Shaping a nanobody against a DUF1330 protein

An arginine stands on a strand of our target, carrying a positive charge beside a patch of aromatic and aliphatic side chains. The target is a DUF1330 domain-containing protein from Rhodospirillales, and the binder is a nanobody. Every structure and outcome here comes from computational prediction, so real binding may differ.

Target sequence: MAAYVIYNLTELVDEKAMGDYVQKFNAMFGKYDGKVLAIAPDFDVLEGDWNAERVVIIEFADMHALKRWHDADEYHPLIKLRQSAARGDMIALTGLG

Starting nanobody: EVQLVESGGGLVQAGESLRLSCAASGSLPFLYAMGWYRQPPGKQREGVAAIFSDGTTNYAESVKGRFAISKANAKNTVYLQMNSLRPEDTAVYYCKVDLIFMTYWGQGTQVTVSS

Numbering runs sequentially along each chain, without an antibody scheme. That arginine is target R54, and the binder's CDR3 loop hydrogen-bonds to it through T103 and the backbones of L99 and F101. Binder F101 also lies among target Y7, M18, Y21, V22, F25 and V56. From CDR1, binder F30 meets target F25, N26, F29 and V36. Every change we make is to the binder.

We begin with T103M, in CDR3, which will likely impair engagement with the target. Threonine hydrogen-bonds to target R54, whereas with methionine the model cannot place the binder reliably. Methionine is longer and has no hydroxyl, so it presumably makes a poor partner for the arginine.

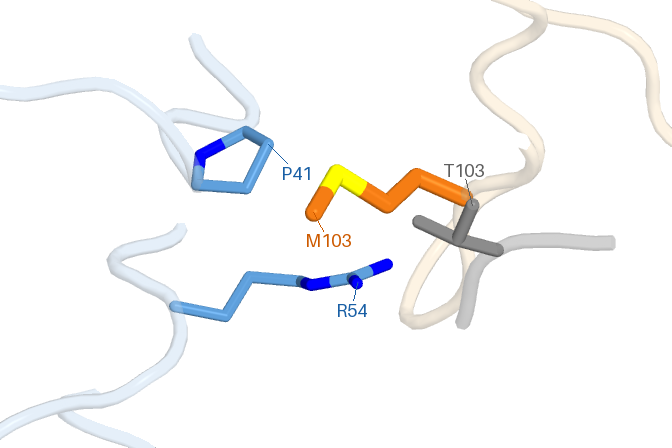
T103M near target P41 and R54, with the old side chain gray, the new one orange and target residues blue. Throughout, dashed lines are the polar contacts of just the one model drawn; the text goes by what most predictions agree on, which may be fewer bonds.

The variant combining F30L, Y32W, D98S and F101L is modelled as a weaker binder. Two phenylalanines that meet target F25 become smaller leucines, while the residues against target P41 grow at position 32 and shrink at 98. Lost aromatic packing is a plausible cause, but no dependable complex emerges, and we cannot separate the changes.

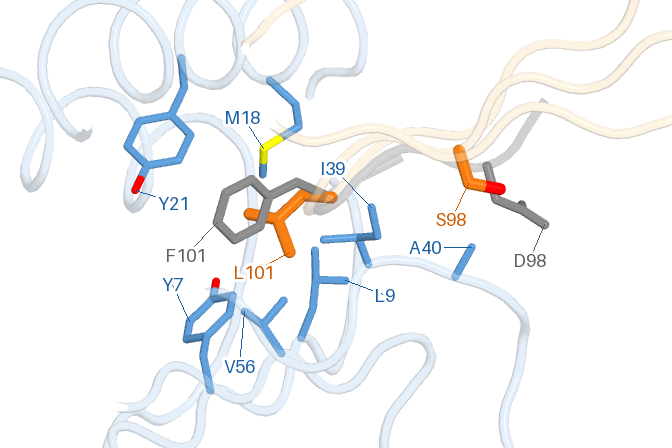
F101L and D98S, with target Y7, M18, Y21, I39 and V56.

Next come P29L, Y32W, L99I and F101G, and predicted binding worsens. Binder P29 had rested on target Q23 and N26, and the new arrangement is uncertain. Glycine leaves nothing to fill the hydrophobic pocket around position 101, which makes it a suspect, though only one of four.

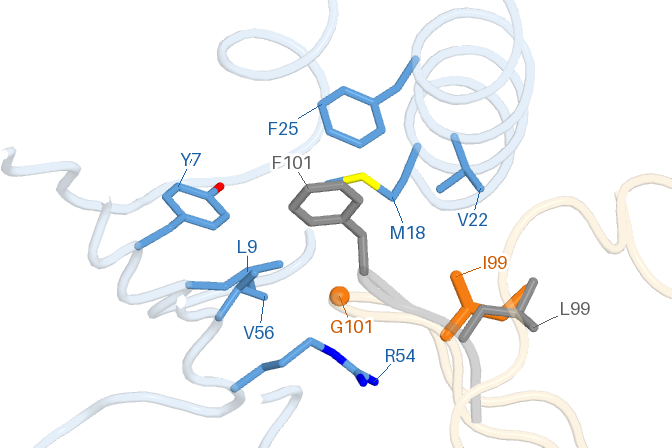
F101G and L99I laid onto the earlier design's pose, with target Y7, M18, F25 and R54.

If the binder takes on I100A, its engagement will likely suffer. This CDR3 isoleucine covers V36, I39 and V56 on the target's strands, and the alanine variant finds no convincing placement. A lone methyl group is probably too short to cover that greasy surface.

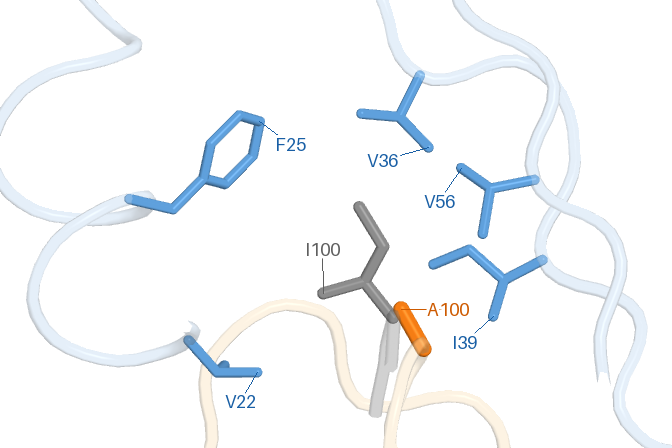
I100A, with target V22, F25, V36, I39 and V56.

The D98M variant also appears weaker in the model. The aspartate, in CDR3, sits against target P41, and with methionine we get no trustworthy complex to inspect. A short polar group may suit this spot better than a long nonpolar one. The starting sequence remains the best design so far.

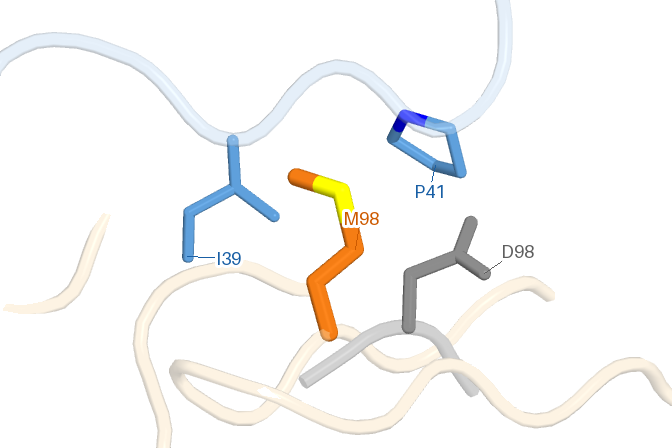
D98M, with target I39 and P41.

Now consider P29K, Y32H, L99E and F101W, for which predicted binding improves. Lysine 29 gives up proline's contact with target Q23 but hydrogen-bonds to the backbone of target N26. Histidine 32 keeps tyrosine's packing on target I39 and P41, adding a hydrogen bond to the I39 backbone. Glutamate 99 retains the backbone bond to target R54 and gains a hydrogen bond to N26.

The larger tryptophan 101 stays among the target's aromatics, trading M18 and V56 for R82, while binder I100 now reaches target F25. The added hydrogen bonds may help, but credit belongs to the group, and all four changes carry forward.

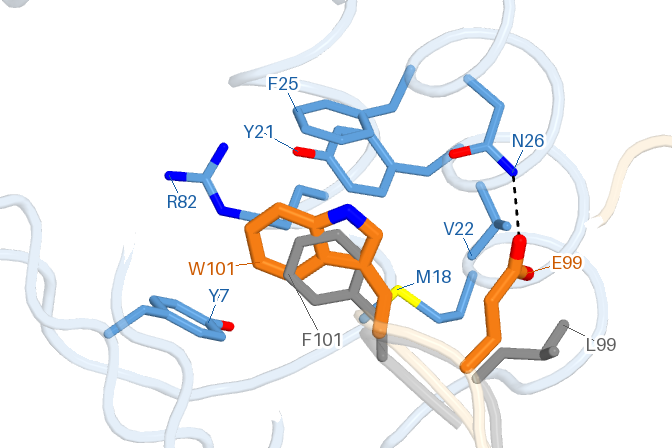
F101W and L99E, with target Y7, Y21, F25, N26 and R82.

With A33S, in CDR1, engagement will likely be enhanced. Neither alanine nor serine makes lasting contact with the target, yet binder S27 gains a hydrogen bond to target N26. The effect may be indirect, through the shape of the loop. Serine joins the best design so far.

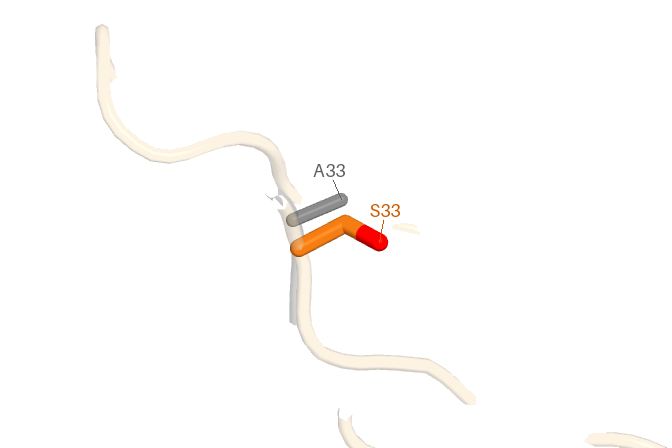
A33S, with no target residue close enough to be drawn.

The W101F variant is seemingly no different as a binder in the model. Phenylalanine keeps target Y7, Y21, V22 and F25 and exchanges R82 for V56. Its backbone bond to target R54 disappears, as do the bonds from binder S27 to target N26. Either ring apparently serves this pocket, and tryptophan stays.

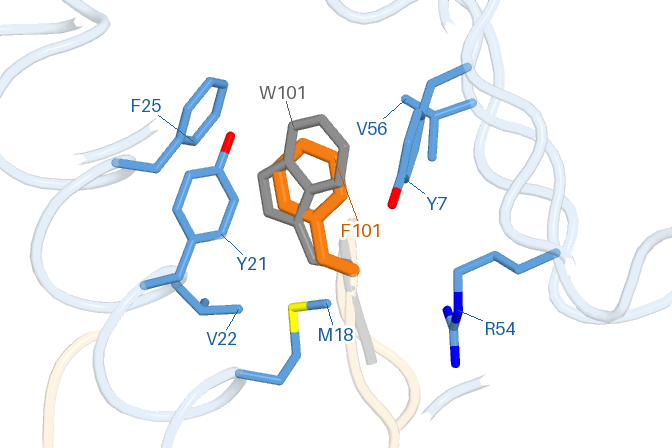
W101F, with target Y7, Y21, V22, F25, R54 and V56.

We turn to L31I with I100M, and predicted binding strengthens. Position 31, in CDR1, only grazes target I39 either way, and methionine covers the same target F25, V36, I39 and V56 as isoleucine did. Elsewhere, binder D98 forms a salt bridge with target R54 and binder E99 settles against target V22, while binder S27, F30 and E99 each lose a contact with target N26.

Perhaps the flexible methionine lets CDR3 seat differently, although this trial cannot separate it from L31I. Both enter the best design so far.

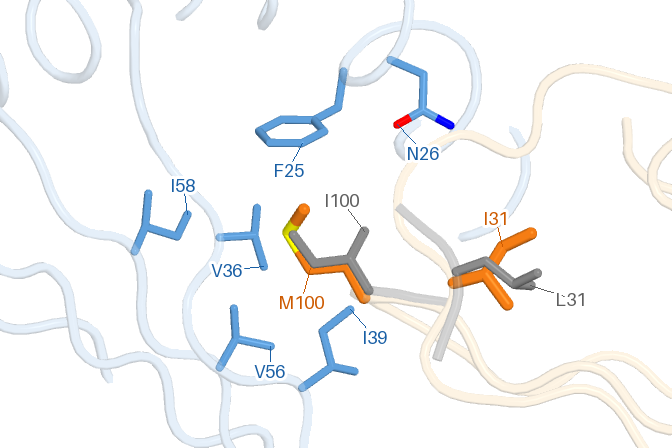
I100M and L31I, with target F25, V36, I39 and V56.

If we introduce G26M, S27T, D98E and T103V, engagement will likely be severely impaired. Methionine 26 rests on target Q23, which glycine only brushed, but position 27 loses its backbone bonds to target Q23 and N26. The longer glutamate 98 loses the salt bridge to target R54 and comes near the like charge of target D42. Valine 103 has threonine's shape without its hydroxyl, and that bond to R54 goes too. These polar losses probably add up.

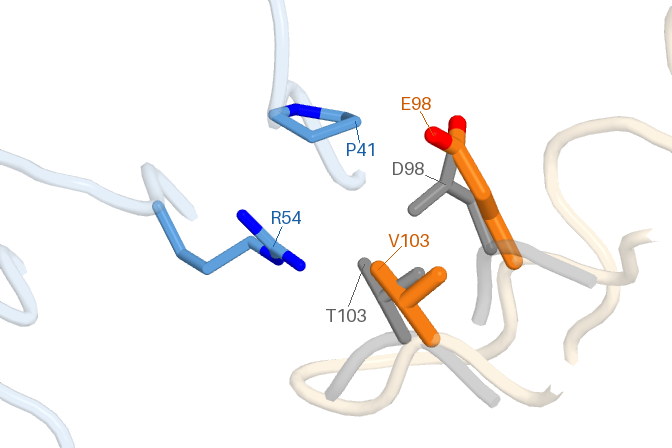
D98E and T103V, with target P41 and R54.

Modelled with the target, the variant carrying D98Q and Y104H binds about as well as the best design so far. Glutamine still rests on target P41 and replaces the salt bridge to R54 with a hydrogen bond. At CDR3 position 104, tyrosine's faint contact with target G19 and V22 vanishes. Binder W101 gains target M18 but loses its backbone bond to R54, and binder M100 leaves target I39. A charge at 98 seems dispensable here, though neither change is kept.

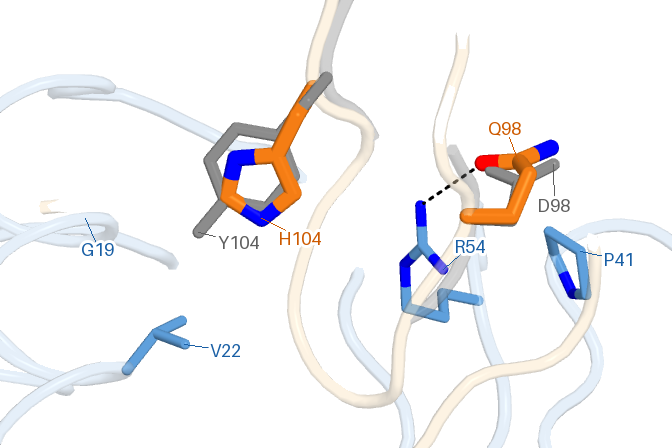
D98Q and Y104H, with target G19, V22, P41 and R54.

For S27L with F30I, predicted binding declines. Leucine 27 preserves the backbone bonds and adds packing on target N26 and A27. Isoleucine 30, however, holds only target V36, giving up the target's F25 and F29. Binder M100 and W101 again lose I39 and gain M18, respectively. The missing ring is the likelier cause, since it joined a cluster of target aromatics.

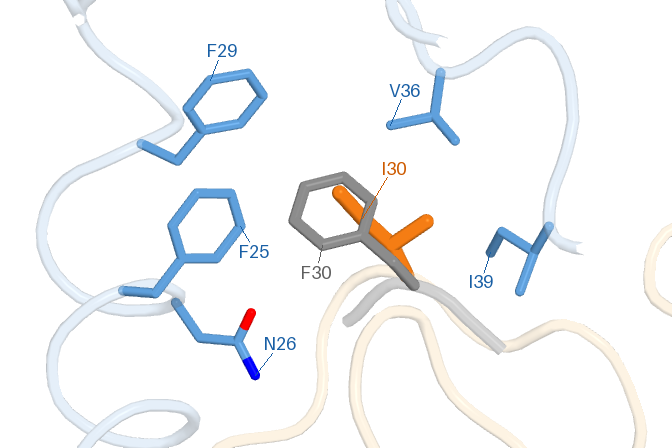
F30I, with target F25, N26, F29, V36 and I39.

Should the binder take on G26Q, S27L, H32L and M100W, its engagement will likely fall sharply. The model settles on no credible arrangement. Leucine 32 replaces the ring lying on target I39 and P41, and tryptophan may be too bulky where methionine lay across the target's strands, but both explanations are guesses.

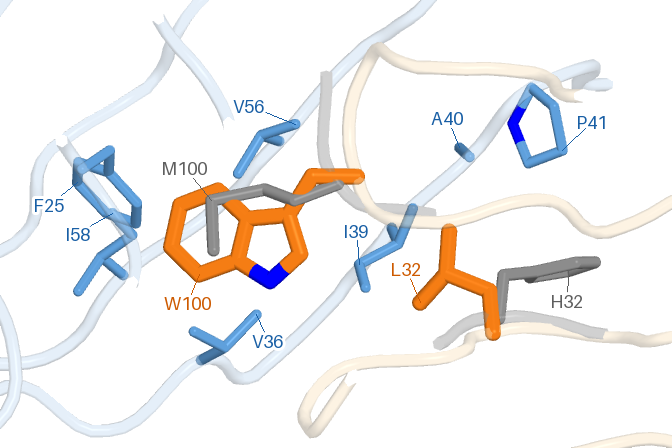
M100W and H32L laid onto the earlier design's pose, with target F25, V36, I39, P41 and V56.

The variant with S27T and F30G is modelled as a much weaker binder. Threonine 27 again lacks the backbone bonds to target Q23 and N26, and glycine abandons the packing on target F25, F29 and V36. Binder H32 and D98 also leave target P41, and the salt bridge to R54 breaks. Disturbing CDR1 seems to loosen CDR3 as well.

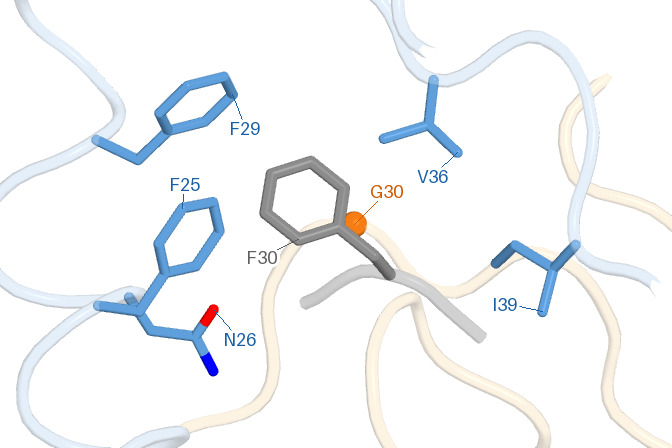
F30G, with target F25, N26, F29, V36 and I39.

Here we take F30T with D98R, and predicted binding worsens greatly. Threonine offers little to the aromatic cluster, and arginine puts a positive charge where aspartate paired with target R54. Either could be costly, but the modelled complex is too uncertain to tell us.

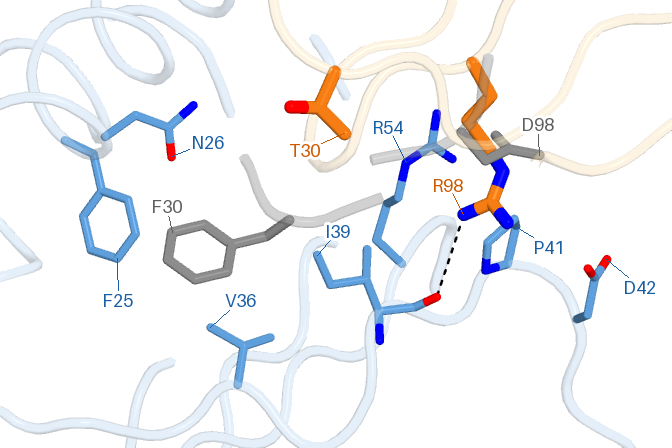
D98R and F30T, with target F25, V36, P41, D42 and R54.

With F30L and M102F, engagement will likely be far poorer, and again the binder has no reliable placement. Leucine removes the ring at 30. In CDR3, phenylalanine replaces a pliable methionine lying against helical target residues E15, M18 and V22, where a rigid ring may fit badly.

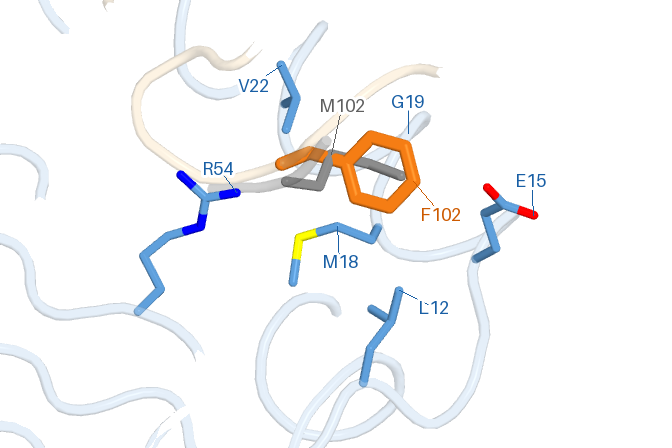
M102F, with target E15, M18, G19, V22 and R54.

The overall best therefore carries P29K, L31I, Y32H, A33S, L99E, I100M and F101W. It is predicted to bind far better than the start, with moderate confidence in its modelled interface.

Final nanobody: EVQLVESGGGLVQAGESLRLSCAASGSLKFIHSMGWYRQPPGKQREGVAAIFSDGTTNYAESVKGRFAISKANAKNTVYLQMNSLRPEDTAVYYCKVDEMWMTYWGQGTQVTVSS

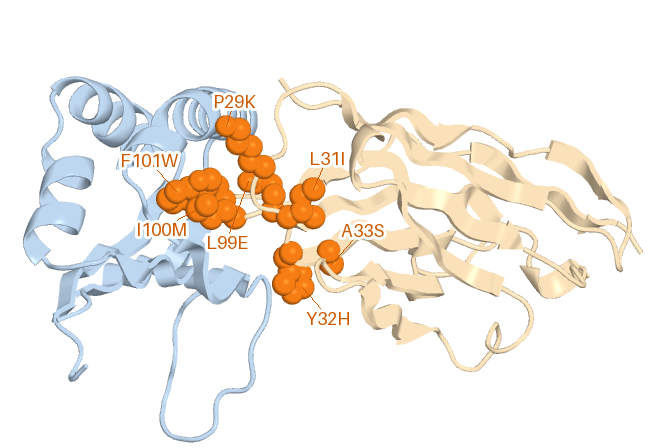
The whole final complex, with the target pale blue, the binder pale orange and changed side chains as orange spheres.

So what does this target want? The predictions favor a hydrophobic core on the binder: tryptophan or phenylalanine at 101 among target Y7, Y21, V22 and F25, a substantial aliphatic chain such as methionine at 100, and phenylalanine at 30 against target F25 and F29. Methionine 102 extends that core along the helix.

Around it, they favor polar partners for target R54, with threonine at binder position 103 and aspartate or glutamine at 98. Binder S27 and K29 hydrogen-bond at target N26, and binder H32 covers target I39 and P41. The predictions discourage alanine at 100 and methionine at 98 or 103. With less certainty, because those changes came in groups, they also discourage losing the ring at 30 or 101, threonine at 27, and glutamate or arginine at 98.